The target is a YncE family protein from Bacillus cereus.

Target sequence: MAYVTHQNTYNVSIIDTSTNMVTTTVTVGTQPSGVAITPDGSLAYVVNRISNNVSVIDTSTNMVTTTVTVGDGPRGVAITPDGLFAYVTNQYSNNVSVIDTSSNTVIATVLVDSRPAGIAIK

Starting nanobody, numbered sequentially along the chain: QVQLQESGGGLVQAGGSLRLSCAASGSISRINAMGWYRQAPGKEREFVAGISSNGWTDYADSVKGRFTISRDNDTVYLQMNSLKPEDTAVYYCAATVQLRSRPTPTTIYWGQGTQVTVSS

All structures and binding effects here are computed rather than measured, and they could be mistaken.

## Mutant 1: A94P

Modeling suggests that, upon A94P, the binder loses affinity for the target. Position 94 is in the binder's CDR3, where proline would restrict the backbone. Neither the starting design nor this mutant settles into a reliable pose, so contacts cannot explain the loss. The starting design remains the incumbent, the best so far.

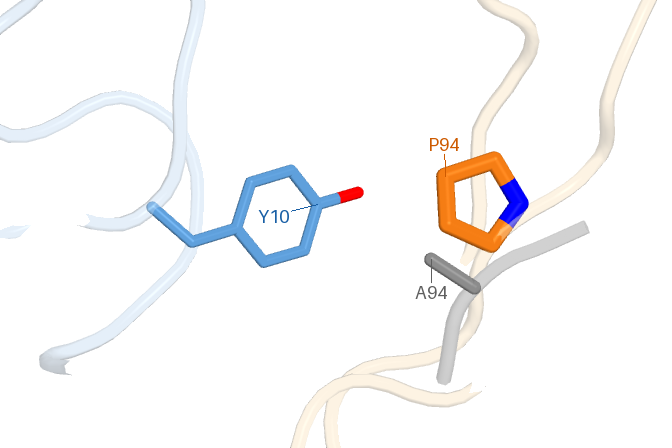
A94P near target Tyr10, with the old side chain in gray, the new one in orange and the target in blue. The close-ups each come from a single predicted structure, whose polar contacts are dashed; some don't hold up in repeat predictions, and the text doesn't count them.

## Mutant 2: T106K

Predicted binding by the T106K mutant trails that of the incumbent. A short, branched CDR3 side chain becomes long and positively charged. The placement on the target is still uncertain, leaving no particular contact to blame, and the substitution is dropped.

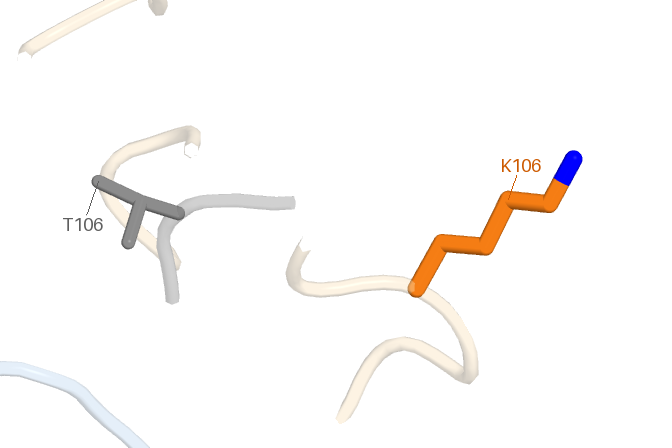
T106K, with the old binder laid onto the new pose and no target residue close enough to draw.

## Mutant 3: S52W

With S52W, the binder may well bind the target less avidly, according to the model. The substitution puts a bulky indole into CDR2 in place of a small serine. Without a trustworthy pose, we cannot say whether crowding is responsible. The starting design stays.

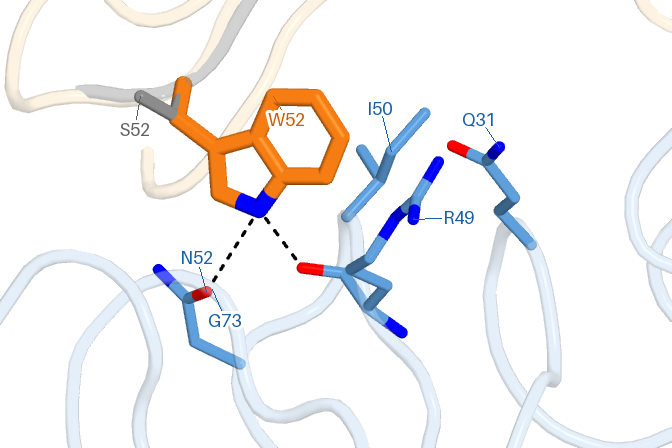
S52W, with the old binder laid onto the new pose, near target Gln31, Arg49, Ile50 and Asn52.

## Mutant 4: T96E

Per the model, T96E probably enhances recognition of the target. A well-defined pose appears for the first time. The binder's new Glu96, in CDR3, rests against target Gly29 and hydrogen-bonds to target Thr30, including its backbone, and Ser51.

Glutamate reaches farther than threonine, and its carboxylate accepts hydrogen bonds well from hydroxyls and backbone amides. That fit plausibly anchors the binder. This mutant becomes the incumbent.

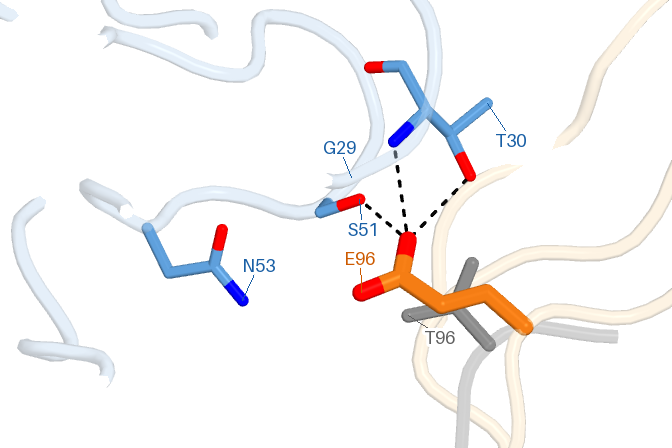
T96E with target Gly29, Thr30, Ser51 and Asn53.

## Mutant 5: P105T

Given P105T, the model expects diminished binding. In the incumbent, the binder's CDR3 residue Pro105 lies against target Val64, a natural nonpolar pairing. With threonine, the whole pose becomes uncertain. Proline may help through this contact or by shaping the loop, and it is retained.

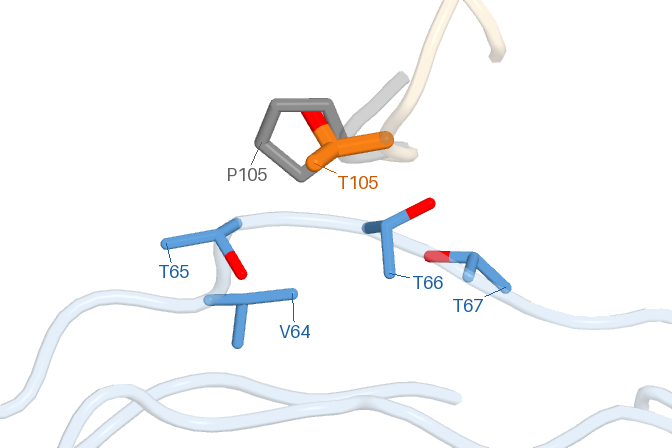
P105T beside target Val64, Thr65, Thr66 and Thr67.

## Mutant 6: E96H

Against the target, the E96H mutant is predicted to perform far worse than the incumbent. The binder gives up the glutamate that engages target Gly29, Thr30 and Ser51, and no dependable pose survives. Histidine can hydrogen-bond too, but it differs in shape and lacks the negative charge. Polarity alone seems insufficient here, so Glu96 stays.

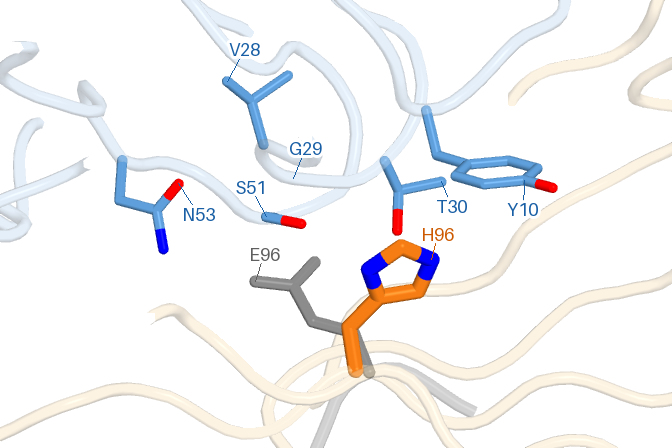
E96H with target Gly29, Thr30, Ser51 and Asn53.

## Mutant 7: P105E

Modeling suggests that, upon P105E, the binder roughly retains its affinity for the target. Binder Pro105 touches target Val64, whereas the glutamate finds no lasting partner. The Val64 contact therefore looks dispensable in this design, and the contacts do not explain why glutamate is tolerated when threonine is not. The incumbent stands.

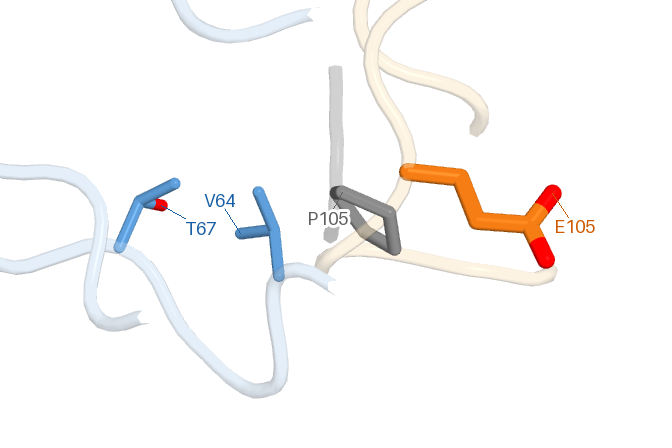
P105E near target Val64 and Thr67.

## Mutant 8: D58S/E96N/P105I

Predicted binding by the D58S/E96N/P105I mutant falls far short of the incumbent's. Asp58, in the binder's CDR2, had formed a salt bridge with target Arg49 and leaned on target Ile50. Serine cannot supply that charge, asparagine is shorter than Glu96 and neutral, and isoleucine lacks the ring of Pro105.

The pose is no longer reliable. Losing both carboxylates is a plausible cause, but the substitutions cannot be judged separately. None is kept.

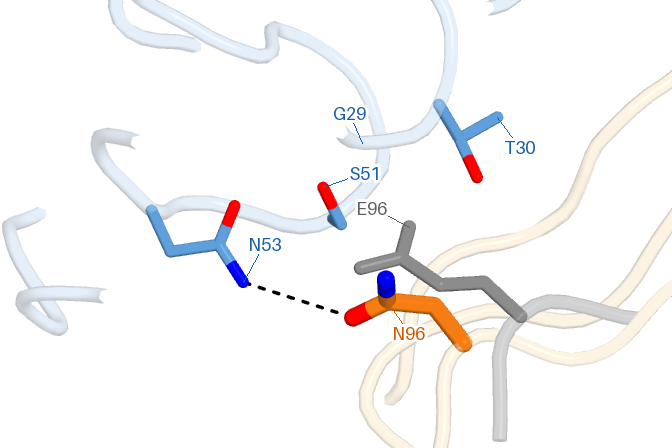
The E96N substitution with target Gly29, Thr30, Ser51 and Asn53.

## Mutant 9: N54Y

With N54Y, the model suggests the binder may well bind about as before. Asn54, in the binder's CDR2, hydrogen-bonds to target Asp72, while tyrosine only grazes target Asn52 and Asp72. Elsewhere, binder Ala33 meets target Ser51, binder Glu96 bonds to target Asn53, and binder Thr104 bonds to the backbone of target Thr67. These gains may offset the lost bond. The incumbent is unchanged.

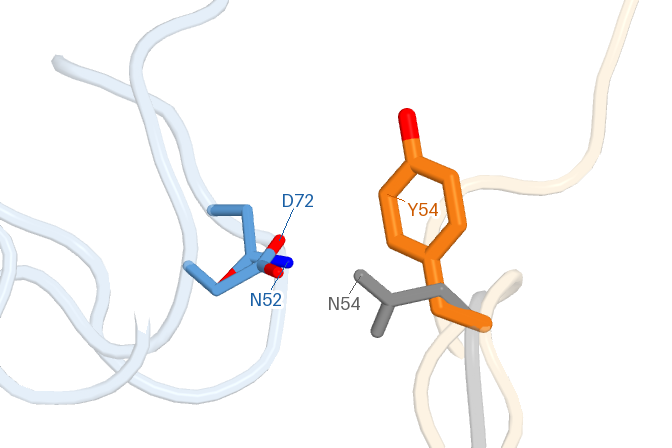
N54Y with target Asn52 and Asp72.

## Mutant 10: S52A/D58N/I108P

Per the model, S52A/D58N/I108P probably impairs recognition of the target severely. In the incumbent, binder Ser52 and Asp58 both contact target Ile50, Asp58 pairs with target Arg49, and Ile108 in CDR3 sits against target Tyr10.

The mutant has no convincing pose. Neutralizing Asp58 or constraining the backbone at 108 could each be costly, but no single substitution can be blamed. All are discarded.

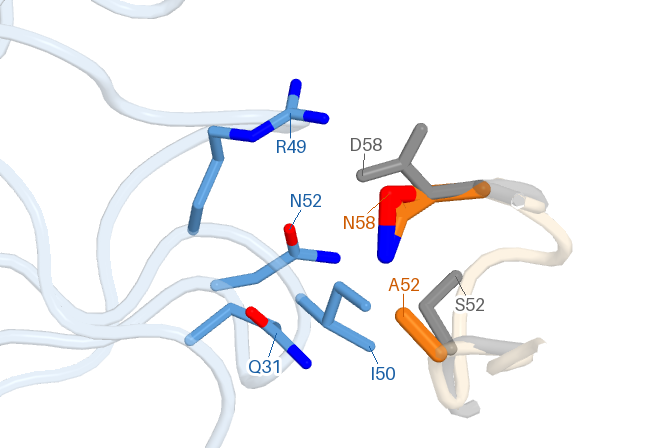
D58N and S52A, with the mutant laid onto the earlier pose, near target Gln31, Arg49, Ile50 and Asn52.

## Mutant 11: S52G/N54R/A94P

Given S52G/N54R/A94P, the model expects greatly improved binding. The binder's Arg54 lies along target Asp72 and forms a salt bridge where asparagine offered a hydrogen bond. Binder Gly52 keeps only a light touch on target Ile50, and Pro94 contacts target Tyr10 as alanine did.

Elsewhere, binder Ala33 reaches target Ser51 and binder Glu96 bonds to target Asn53. The binder's framework residue Tyr37 trades its hydrogen bond with target Tyr10 for one with the backbone of target Asn8.

The charge pair is an appealing explanation, but credit belongs to the combination. Notice that A94P alone scored as a loss in the starting design, so its effect may depend on context, or its partners may outweigh it. All three substitutions enter the new incumbent.

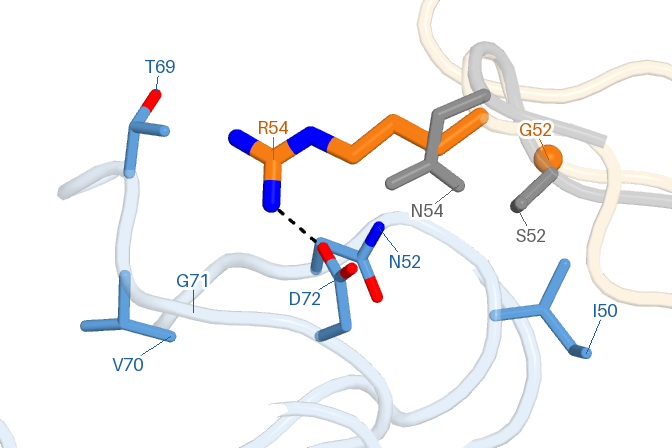
N54R and S52G with target Ile50, Asn52 and Asp72.

## Mutant 12: P105T

Against the target, the P105T mutant is predicted to perform far worse than the new incumbent. Binder Pro105 now spans target Val64, Thr65 and Thr66, and threonine lets go of Val64. The neighboring binder Thr104 loses its earlier hydrogen bonds to target Thr66 and Thr67, gaining a backbone-to-backbone bond with Thr67 instead. Binder Ala33 also leaves target Ser51.

Proline seems to position this stretch of CDR3 against the target strand in the present design, and it stays.

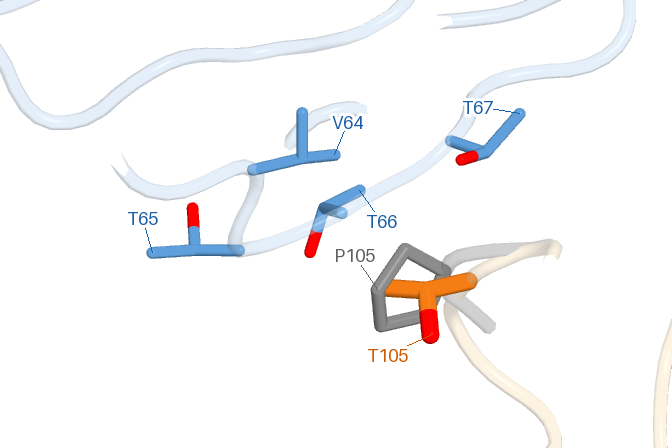
P105T along target Val64, Thr65, Thr66 and Thr67.

## Mutant 13: T104P

Modeling suggests that, upon T104P, the binder loses much of its affinity for the target. Binder Thr104 hydrogen-bonds to target Thr66 and the backbone of Thr67. Proline, with neither a hydroxyl nor a backbone NH, merely brushes target Val64 and Thr65.

Binder Arg54 gains contacts with target Asn52 and Gly71, but the Ala33 contact with target Ser51 goes, as do the bonds from binder Tyr37 to target Asn8 and binder Glu96 to target Asn53. Changes this widespread suggest that the whole binder shifts. Thr104 is retained.

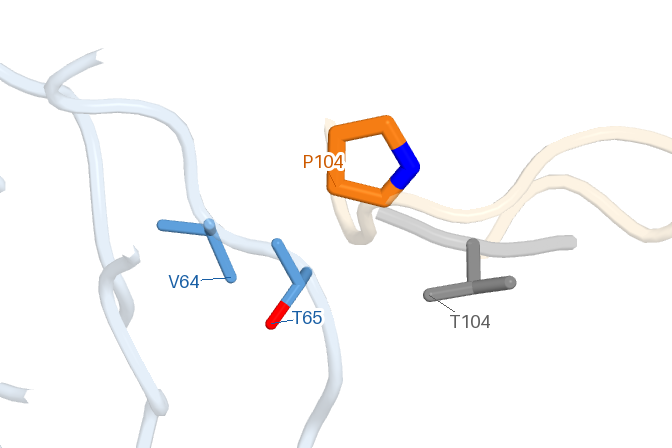
T104P, with the old binder laid onto the new pose, near target Val64 and Thr65.

## Mutant 14: G50N

Predicted binding by the G50N mutant far surpasses that of the incumbent. Gly50, in the binder's CDR2, hardly reaches target Ile50. Asparagine fits against target Thr30 and Ile50 and hydrogen-bonds to target Gln31, although the binder's framework Phe47 loses contact with Gln31.

A modest amide side chain apparently fills space that glycine left empty while satisfying a polar neighbor. Because this substitution comes alone, it earns the credit, and the mutant becomes the incumbent.

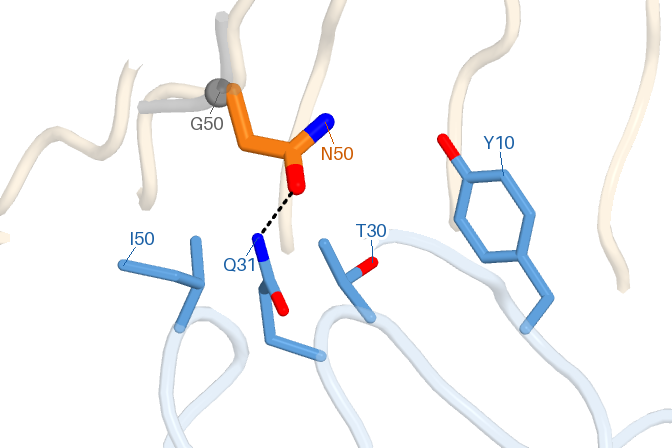
G50N with target Tyr10, Thr30, Gln31 and Ile50.

## Mutant 15: N32H

With N32H, the binder may well bind just as before, by the model's estimate. Asn32, in the binder's CDR1, skims target Ile50, Ser51 and Asn53. Histidine hydrogen-bonds to Asn53, and binder Thr106 gains a bond to target Thr67. New hydrogen bonds need not pay off, perhaps because they replace bonds to water. The incumbent stays.

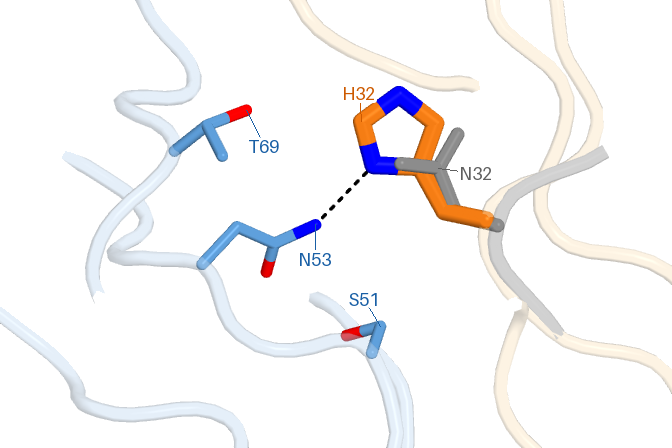
N32H with target Ser51, Asn53 and Thr69.

## Mutant 16: A33P

Per the model, A33P probably impairs recognition of the target badly. The small methyl of Ala33, in the binder's CDR1, nestles against target Thr30 and Ser51, the same residues that binder Glu96 engages. With proline the pose becomes uncertain. The ring may crowd this spot or distort the binder's backbone, and alanine is kept.

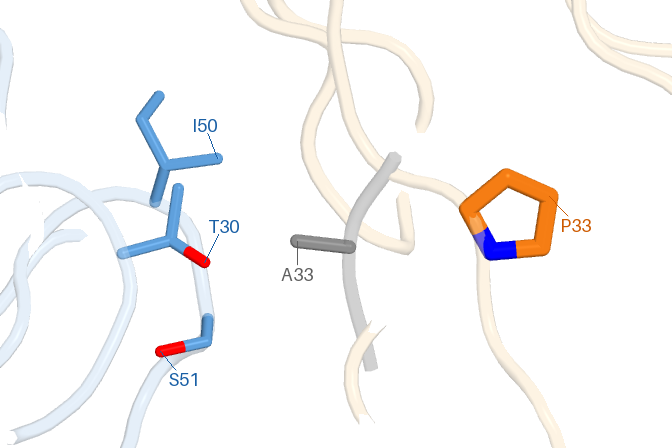
A33P, with the mutant laid onto the earlier pose, near target Thr30, Ile50 and Ser51.

## Mutant 17: W56Y

Given W56Y, the model expects essentially unaltered binding. Trp56, in the binder's CDR2, lies against target Asp72 and Tyr92, and tyrosine preserves both contacts. Either aromatic ring seems able to cover this surface. With nothing clearly gained, the incumbent keeps tryptophan.

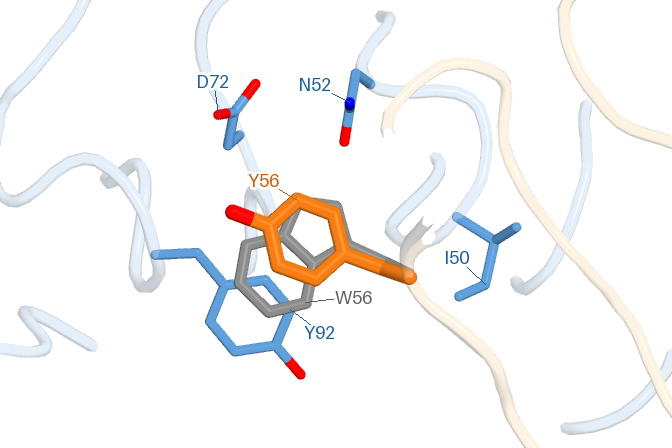
W56Y with target Ile50, Asn52, Asp72 and Tyr92.

## Mutant 18: P105D

Against the target, the P105D mutant is predicted to perform far worse than the incumbent. Aspartate makes no persistent contact where binder Pro105 covered target Val64, Thr65 and Thr66. Binder Thr104 and Thr106 also lose hydrogen bonds to target Thr67.

Charge alone is an incomplete explanation, since glutamate was tolerated in an earlier design. Proline's contacts were less extensive then, so it may now be harder to replace. The substitution is rejected.

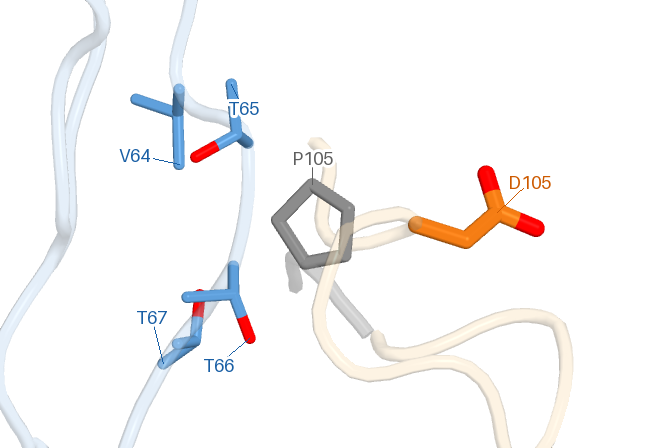
P105D beside target Val64, Thr65, Thr66 and Thr67.

## What the predictions favor

The best design overall is mutant 14, carrying G50N/S52G/N54R/A94P/T96E. It has a confidently modeled interface and is predicted to bind far better than the starting nanobody.

Final sequence: QVQLQESGGGLVQAGGSLRLSCAASGSISRINAMGWYRQAPGKEREFVANIGSRGWTDYADSVKGRFTISRDNDTVYLQMNSLKPEDTAVYYCPAEVQLRSRPTPTTIYWGQGTQVTVSS

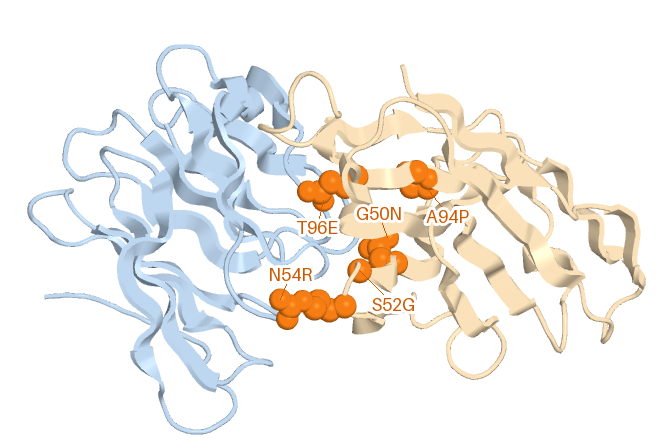
The final complex, with the target pale blue, the binder pale orange and side chains that differ from the start as orange spheres.

The predictions favor a binder that meets the target's polar loops with well-matched side chains. The clearest cases are glutamate at binder position 96, bonding to target Thr30, Ser51 and Asn53, and asparagine at 50, bonding to target Gln31. A small alanine at binder position 33 fits beside them. Binder Arg54 and Asp58 complement target Asp72 and Arg49, respectively, although neither salt bridge is tested alone.

Around these, binder position 56 accepts tryptophan or tyrosine against target Asp72 and Tyr92. Binder Tyr37, Pro94, Ile108 and Trp110 surround target Tyr10 with largely nonpolar surface. Along the target strand from Val64 to Thr67, the model favors hydrogen-bonding threonine at binder position 104 and proline at 105, with Thr106 adding a backbone bond.

The predictions argue against histidine at binder position 96, proline at 33 or 104, and threonine or aspartate at 105. They also counsel caution with combinations that remove the Asp58 charge, and with adding a hydrogen bond on the assumption that it must help.